# Mutating an Antibody Fv Against a DUF7344 Domain-Containing Protein

The target is a DUF7344 domain-containing protein from unclassified Halobacteriales.

Target sequence: MTEGPAGLPEDVIEDLVADEGCRAVLSHLAAREDPATVDDLARALAAREAGVPEDAVADEAVTTHREALFQRHLPKLTPTGVVEYDSLLCTVALDTDDERLRSRLQPFLVGTPAIRPRP

Starting design, an antibody Fv with each chain numbered sequentially from 1: VH: EVQLVESGGGLVQPGRSLRLSCAASGFDFSTRSMHWARQVPGKGLEWVSGISGRRSTTEYADSVKGRFAMSRDNAKNSLYLEMNSLRTEDTALYYCAKGAPQTVGGFGGGLDVWGQGTTVTVSS VL: DIQMTQSPSSLSASVGDRVTITCRASQSIINFLSWYQQKPGKAPKLLINSANDLQSGVPPWFSGSGSGTDFTLTISSLQPEDFATYYCQQLYSPPTTFGQGTKVEIK

Predicted starting complex, target first:
């Protein structure tokens, strides 16, 4: 199978969606029009993991997820071109309009529990 | 070559406004974050504000929040800083600077090109 | 805001000396630190990203090290063109902040 002329390779899409951390980042960004700060992302991911509202997340959990973003998730995401990271502003934005990626993320967007805030 | 040329500096009284401009050339302006930094002569550097290359997300130093407004015109390759309610402590040389392309794994995309600056003096 | 503290504020050195400048962050910034050189009357020049990644065109006698809160810029053999003021900058948490600078002067 060869990739389509206007999209990401299918194996890249599968790899990113299979990675729980990358999937969570992409799902959060896909629900937004604007870039997210790394701090906002970290808090959202921590809230998702703990099953609590963002304003109830422990600061230690936010710090843990912020480190995971820099050590694991962003290094995997940015080389693919699906996100753009700005280090001076500490912002991340979705940098693709690939419909297959968005379709693969859909179960993680619409199944929103009452405890996961939406941007 | 990449060039950044600031203009619009001058002498103004406290409480007044001033608009700085930065003309950019030699790179794809719309894809790069752009920044203002300032320096009091003989003193250190202070980051003032930044604007992303996408969706024009802005950030400001606490010392200027609510008084300064940054914008960009990608069609004109131009960056602007509207400085309102100026104070004597805003006196400085103001630099326009370009954010480096960010590579993940290294994470440190600093300010890789700077203009020569435009002087703002706020004095009664 | 993350405070960046440089040491020393100034130093005197001779051509050929090994020069060490330190930068301390008020909280961990992992390795999100840049170093700049500024000569009198000139704009700053970016030397190092990510604590230890030399920018293209930067002489090989510059190096950076550290992680977490403590960082070092080393000039292994000071050259005449290296007399300048050096600044660190954290890029971990907005707003990005600079250290106060370290002036390297001719002895």
């Amino acid at each position: 199978m060869t990739e389509g002329p206007a999209g990401l390779p299918e194996d890249v899409i599968e790899d990113l969606v299979a990675d729980e951390g990358c999937r969570a980042v992409l799902s959060h960004l896909a629900a937004r029009e604007d870039p997210a700060t790394v701090d906002d992302l970290a808090r959202a991911l921590a809230a998702r993991e703990a099953g609590v509202p963002e304003d109830a997340v422990a600061d230690e959990a936010v710090t843990t997820h912020r480190e995971a973003l820099f050590q694991r998730h962003l290094p995997k995401l940015t080389p693919t071109g699906v996100v753009e990271y700005d280090s001076l502003l500490c912002t991340v934005a979705l940098d693709t309009d690939d419909e297959r990626l968005r379709s693969r993320l859909q179960p993680f967007l619409v199944g929103t529990p009452a405890i996961r805030p939406r941007p | 070559e990449v060039q950044l040329v600031e203009s619009g500096g001058g002498l103004v009284q406290p409480g007044r406004s001033l608009r700085l401009s930065c003309a950019a050339s030699g790179f794809d302006f719309s894809t790069r974050s752009m920044h203002w930094a300032r320096q009091v002569p003989g003193k250190g550097l202070e980051w003032v504000s930044g604007i992303s290359g996408r969706r024009s997300t802005t950030e400001y130093a606490d010392s200027v929040k609510g008084r300064f407004a940054m914008s960009r015109d990608n069609a004109k390759n131009s960056l602007y800083l509207e400085m309102n309610s100026l104070r004597t402590e805003d006196t400085a040389l103001y630099y326009c600077a370009k954010g480096a392309p960010q590579t993940v794994g290294g994470f440190g995309g600093g300010l890789d090109v700077w203009g020569q600056g435009t002087t703002v003096t706020v004095s009664s | 805001d993350i405070q960046m503290t440089q040491s020393p504020s100034s130093l005197s050195a001779s051509v050929g000396d090994r020069v060490t400048i330190t930068c301390r962050a008020s909280q961990s910034i992992i390795n999100f630190l840049s170093w700049y050189q500024q000569k009198p009357g000139k704009a700053p020049k970016l030397l190092i990203n990510s604590a230890n990644d030399l920018q293209s065109g930067v002489p090989p006698w510059f190096s950076g090290s550290g992680s977490g809160t403590d960082f070092t810029l080393t000039i292994s053999s000071l050259q005449p063109e290296d007399f300048a003021t050096y600044y660190c900058q954290q890029l971990y948490s907005p707003p990005t902040t600079f250290g106060q600078g370290t002036k390297v002067e001719i002895k």

The structures here are computed, and every statement about binding is a prediction drawn from how a modelled interface is judged, not from a measurement.

## VH S30F

S30 sits in CDR-H1. What does swapping this small polar residue for a large aromatic one do to the starting design, our first template?

Prediction: the S30F design is predicted to bind about as well as the template, which stays in place. Neither S30 nor F30 holds a steady contact with the target. Elsewhere, the side chain of VH R55 loses its H-bond to the backbone of the target's E33. A likely reason for the flat result is that a bulky ring adds little where it has no target surface to cover.

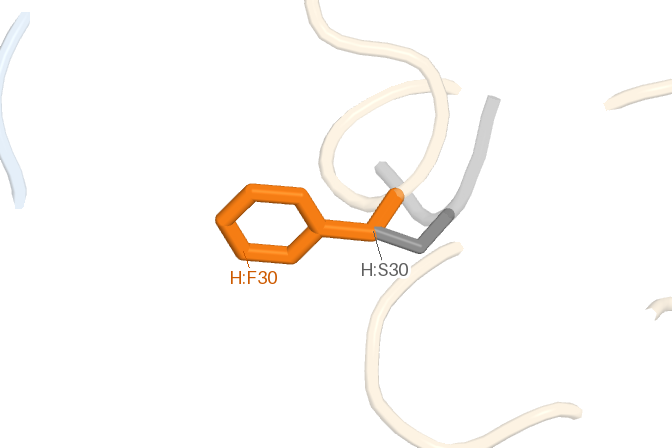
Close-up of VH S30F, with the old side chain in gray and the new one in orange; target residues would be blue, but none is close enough to be drawn. Only one of the repeated predictions is pictured each time, with dashes for its possible hydrogen bonds; the text counts only contacts that most of the models share.

## VL T96W

T96 lies in CDR-L3. Can this position take tryptophan, the largest side chain of all?

Prediction: T96W is predicted to bind far worse, so the template is unchanged. T96 makes only light contact with the target's L88, and the model finds no reliable placement for W96. Perhaps tryptophan is simply too big for the space threonine fills, though without a trustworthy pose this remains a guess.

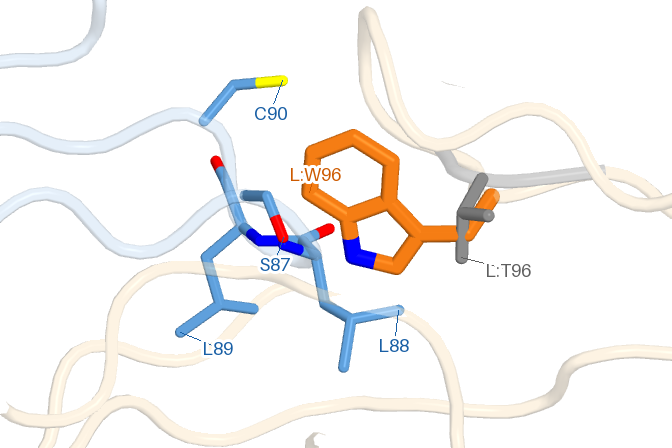
Close-up of VL T96W, the variant laid onto the earlier design's pose, with target residues S87, L88, L89 and C90.

## VH F107T

F107 is in CDR-H3. How much does the design depend on an aromatic side chain here, if a small, partly polar threonine replaces it?

Prediction: this design is predicted to bind worse, and the template stays. F107 rests against the target's F70, P75 and Y85, whereas T107 keeps no steady contact. Other contacts go too: the H-bond from VH S33 to the target's D86, the touch of VH H35 on L89, and that of VL L91 on S87. Threonine is probably too small and too polar to replace the lost nonpolar contact.

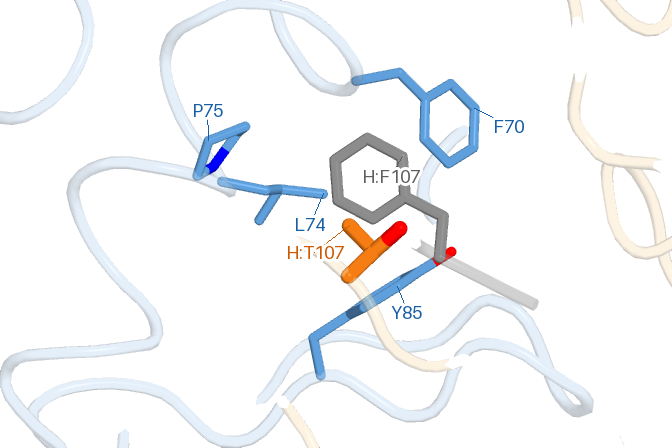
Close-up of VH F107T, with target residues F70, L74, P75 and Y85.

## VL F32L

F32 belongs to CDR-L1. What if its flat ring becomes a smaller, branched leucine?

Prediction: F32L is predicted to bind better, and it becomes the new template. Both F32 and L32 contact the target's F70, while the neighboring VL I30 gains contact with the target's E67. The contacts at position 32 itself do not explain the gain; a smaller nonpolar side chain may just fit more comfortably beside F70.

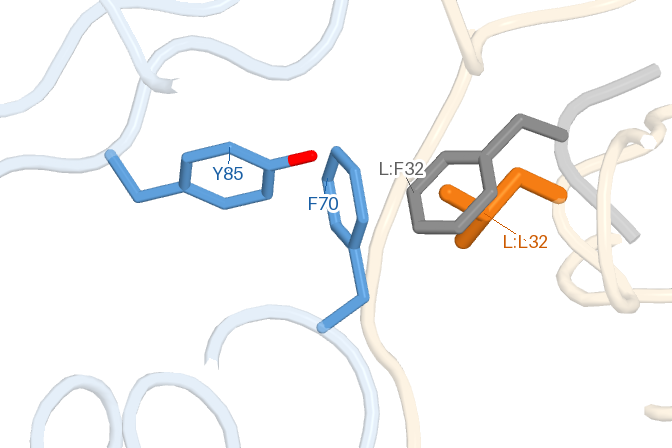
Close-up of VL F32L, with target residues F70 and Y85.

## VL S93D

S93 sits in CDR-L3. What does a negative charge do at this spot?

Prediction: the S93D design is predicted to bind better than the template and replaces it. S93 only grazes the target's R66 and C90, but D93 forms a salt bridge with R66. The attraction between opposite charges is the probable reason.

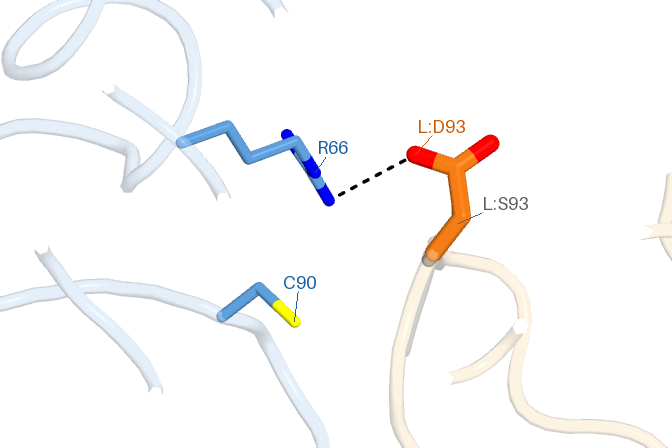
Close-up of VL S93D, with target residues R66 and C90.

## VH G108D

G108 is in CDR-H3, next to F107. Can a glycine here give way to a charged side chain?

Prediction: G108D is predicted to bind far worse, leaving the template as it was. On contacts alone, this is surprising. G108 lightly touches the target's Y85 and S87, while D108 makes a backbone H-bond to S87, and the side chain of VL Y92 gains an H-bond to R66. These additions do not explain the drop. One possibility is that the loop has no room for a side chain at this point.

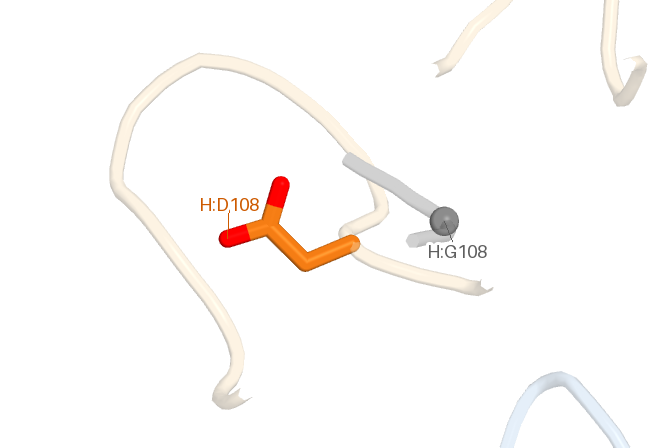
Close-up of VH G108D, the old binder laid onto the new pose; no target residue is close enough to be drawn.

## VH H35F, VH F107T and VL D93Q

Three mutations arrive together, in CDR-H1, CDR-H3 and CDR-L3. How does the template fare with all of them?

Prediction: the triple design is predicted to bind far worse, and the template holds. F35 keeps the contacts of H35 with the target's L88 and L89. T107 loses all of F107's contacts, which in this template are F70, L74, P75, T78 and Y85. Q93 only brushes R66 and C90, with no salt bridge, and VL L91 loses its contact with S87. Uncharged glutamine cannot pair with R66 as aspartate does, but the shares of the three mutations cannot be separated.

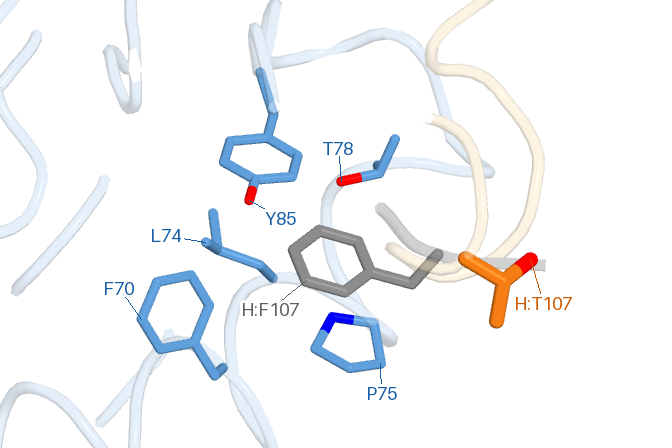
Close-up of VH F107T, with target residues F70, L74, P75, T78 and Y85.

## VL Q89G

Q89 is in CDR-L3. Does its side chain matter, or will glycine do?

Prediction: Q89G is predicted to bind worse, so the template is kept. Q89 has a faint contact with the target's L88, and G89 has no steady one. VL L91 also loses S87, although the side chain of VL Y92 gains an H-bond to R66. With no side chain, glycine probably gives up even the modest support that glutamine offers.

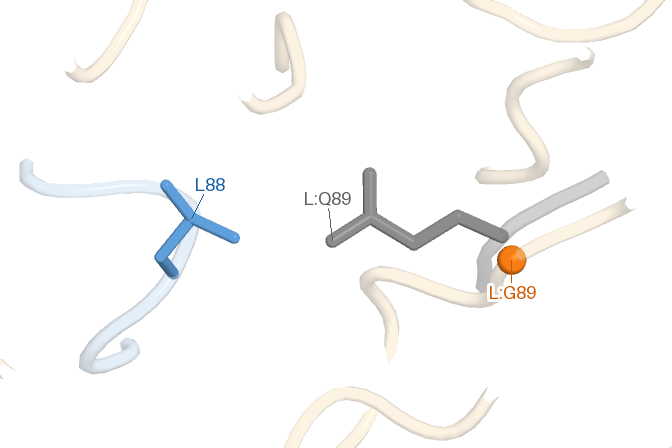
Close-up of VL Q89G, with target residue L88.

## VH T31L

T31 sits in CDR-H1. What follows from making it nonpolar?

Prediction: no real change in binding is predicted for T31L, and the template stays. T31 slightly touches the target's E84; L31 has no steady contact. The original touch was probably too slight for its loss to matter.

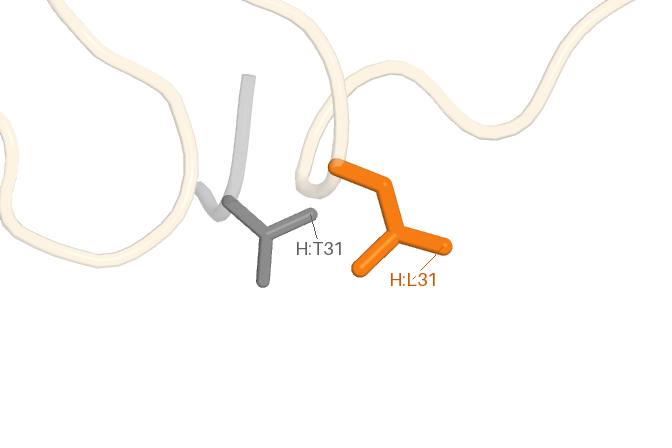
Close-up of VH T31L; no target residue is close enough to be drawn.

## VH Q102K

Q102 is in CDR-H3. What happens when this neutral side chain becomes a positively charged lysine?

Prediction: Q102K is predicted to bind worse, and the template does not change. Q102 contacts the target's T78 and Y85, while K102 moves over to E84. Lysine's charge is opposite to that of E84, yet no salt bridge appears, and the new contact probably does not repay the two that are lost.

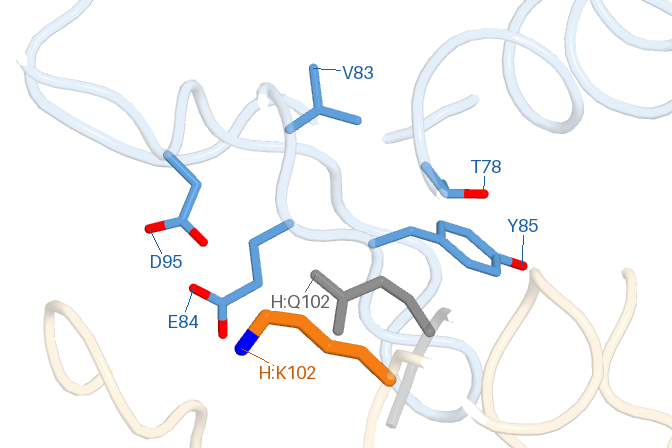
Close-up of VH Q102K, with target residues T78, V83, E84, Y85 and D95.

## VH G109S, VL L91Q and VL D93E

One mutation falls in CDR-H3 and two in CDR-L3. Can the template absorb all three?

Prediction: this design is predicted to bind far worse, so the template remains. S109 keeps the backbone H-bond of G109 to the target's S87, and Q91 still contacts S87 and L88 as L91 did. The visible loss is at position 93, where E93 only skims R66 and C90 and the salt bridge is gone. Glutamate has the same charge as aspartate but is longer, which may spoil the pairing. No single mutation can be blamed.

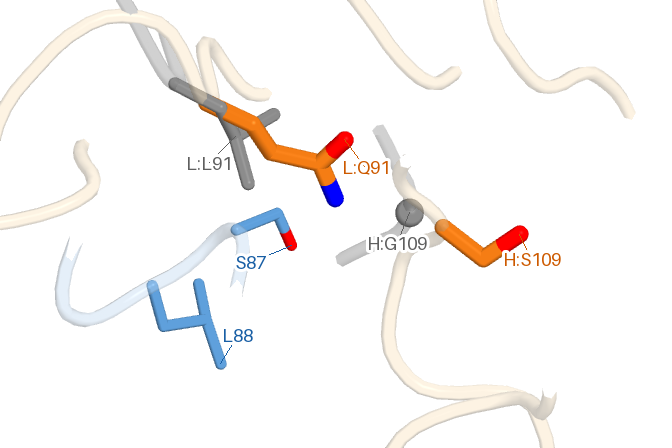
Close-up of VL L91Q and VH G109S, with target residues S87 and L88.

## VH F107L

Back to position 107 in CDR-H3. How does leucine, nonpolar but not aromatic, compare with phenylalanine?

Prediction: F107L is predicted to bind better and is the new template. L107 keeps the contacts of F107 with the target's F70, L74, P75 and Y85, and gives up only T78. The contact list alone does not account for the gain. Leucine may fit this nonpolar patch better because it is smaller, while still covering more of it than threonine could.

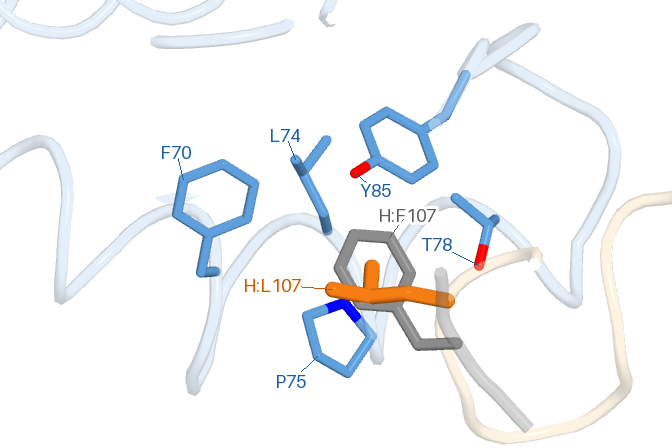
Close-up of VH F107L, with target residues F70, L74, P75, T78 and Y85.

## VH G108L

G108 in CDR-H3 comes up again, this time with a nonpolar replacement. Does leucine suit the position?

Prediction: the G108L design is predicted to bind far worse, and the template stays. L108 gains firmer contact with the target's Y85, but neighboring VH L107 loses F70. A side chain at 108 may crowd the loop and disturb the residue beside it.

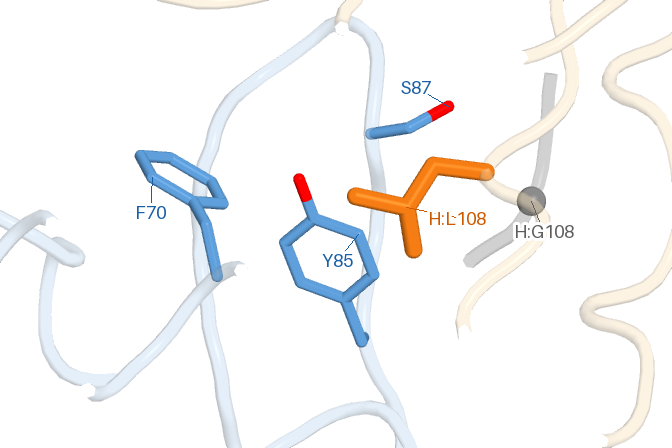
Close-up of VH G108L, with target residues F70, Y85 and S87.

## VH T31K

T31 in CDR-H1 was near the target's acidic E84. Would a positive charge make use of that?

Prediction: T31K is predicted to bind about the same, so the template is not replaced. Like T31, K31 has only a slight contact with E84, and no salt bridge forms. The charges are opposite, but the contact is probably too weak to help.

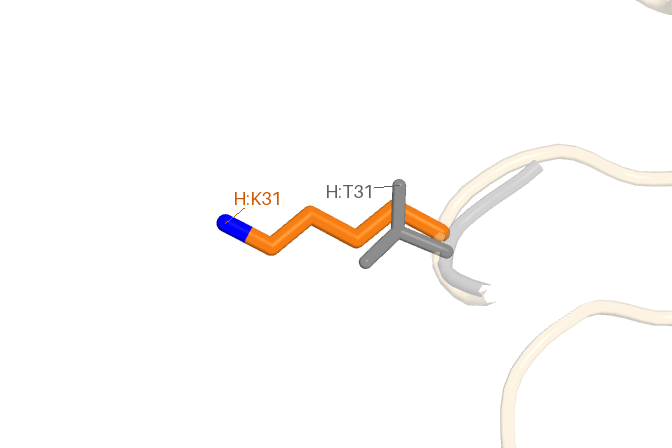
Close-up of VH T31K; no target residue is close enough to be drawn.

## VH G99M, VH G109T and VL I30L

Two CDR-H3 glycines gain side chains, and a CDR-L1 isoleucine becomes leucine. What is the combined effect?

Prediction: the combination is predicted to bind about as well as the template, which is kept. M99 contacts the target's D86, S87 and L88, where G99 only grazed L88. T109 keeps the backbone H-bond to S87. L30 holds on to E67 and F70 but loses Q71. The added methionine contacts bring no predicted gain, and the contacts do not say why.

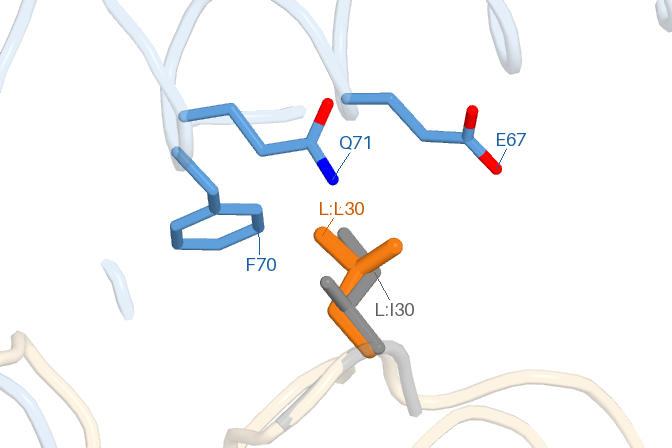
Close-up of VL I30L, with target residues E67, F70 and Q71.

## VH T57L

T57 is in CDR-H2. What does a larger, nonpolar side chain do here?

Prediction: T57L is predicted to bind about the same, and the template stands. T57 lightly touches the target's P35 and L89; L57 contacts T91 instead. Trading one modest set of contacts for another probably leaves the balance even.

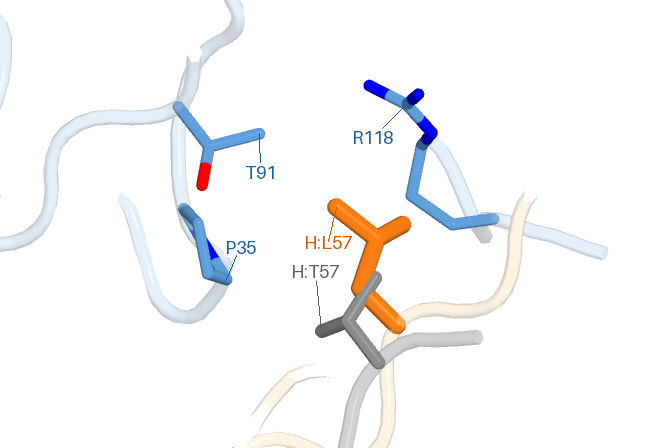
Close-up of VH T57L, with target residues P35, T91 and R118.

## VH T57Y, VH G109T and VL I30L

Position 57 in CDR-H2 now receives tyrosine, alongside G109T in CDR-H3 and I30L in CDR-L1. How does this set compare?

Prediction: the triple design is predicted to bind better and becomes the template. Y57 reaches the target's P35, L89 and T91 together. T109 keeps its backbone H-bond to S87, and L30 keeps E67, F70 and Q71. VH L107 gains a backbone H-bond to Y85, while VH E59 loses L89. Tyrosine's large aromatic side chain may be what helps, since G109T and I30L brought no gain alongside G99M, but T57Y was never tried alone.

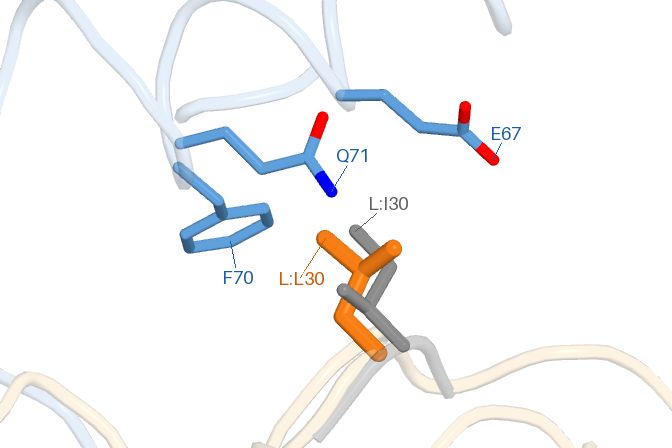
Close-up of VL I30L, with target residues E67, F70 and Q71.

## The final design

The last template is the best design overall, and it is predicted to bind far better than the start. It carries VH T57Y, F107L and G109T, and VL I30L, F32L and S93D.

Final design: VH: EVQLVESGGGLVQPGRSLRLSCAASGFDFSTRSMHWARQVPGKGLEWVSGISGRRSYTEYADSVKGRFAMSRDNAKNSLYLEMNSLRTEDTALYYCAKGAPQTVGGLGTGLDVWGQGTTVTVSS VL: DIQMTQSPSSLSASVGDRVTITCRASQSILNLLSWYQQKPGKAPKLLINSANDLQSGVPPWFSGSGSGTDFTLTISSLQPEDFATYYCQQLYDPPTTFGQGTKVEIK

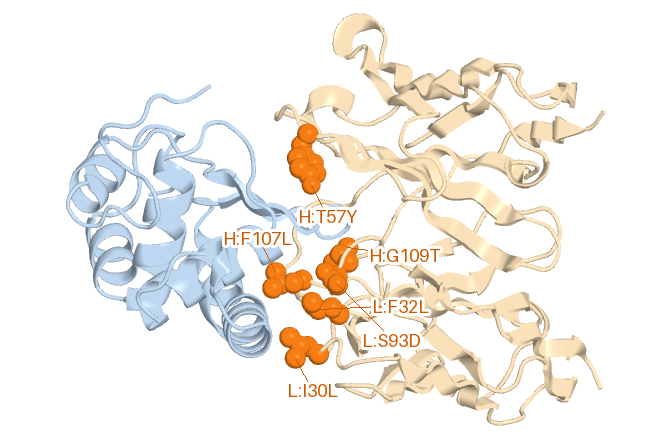
The whole final complex, with the target in pale blue, the binder in pale orange, and the side chains that differ from the start as orange spheres.

## What this target wants from a binder

The predictions favor a nonpolar side chain at VH 107, facing the target's F70, L74, P75 and Y85. Leucine does better than phenylalanine there, and threonine does worse. Leucine is also favored over phenylalanine at VL 32, beside F70.

At VL 93, they favor aspartate, which pairs with the target's R66. Glutamine and glutamate both lose that salt bridge, though each was tried only alongside other mutations.

Tyrosine at VH 57 looks promising against P35, L89 and T91, whereas leucine there changes nothing. The tyrosine came with VH G109T and VL I30L, so its own share is unproven.

Some positions are best left alone. The predictions favor glycine at VH 108, where both aspartate and leucine do far worse. They also favor glutamine over lysine at VH 102, glutamine over glycine at VL 89, and threonine over tryptophan at VL 96. VH 30 and VH 31 offer little to gain from the mutations tried.

Several contacts present from the start persist in the final model: VH S33 with D86, VH R54 with D95, VH L111 with L88, and VL Y92 with R66 and F70. None of these residues was mutated, so keeping them is a cautious choice, not a tested rule.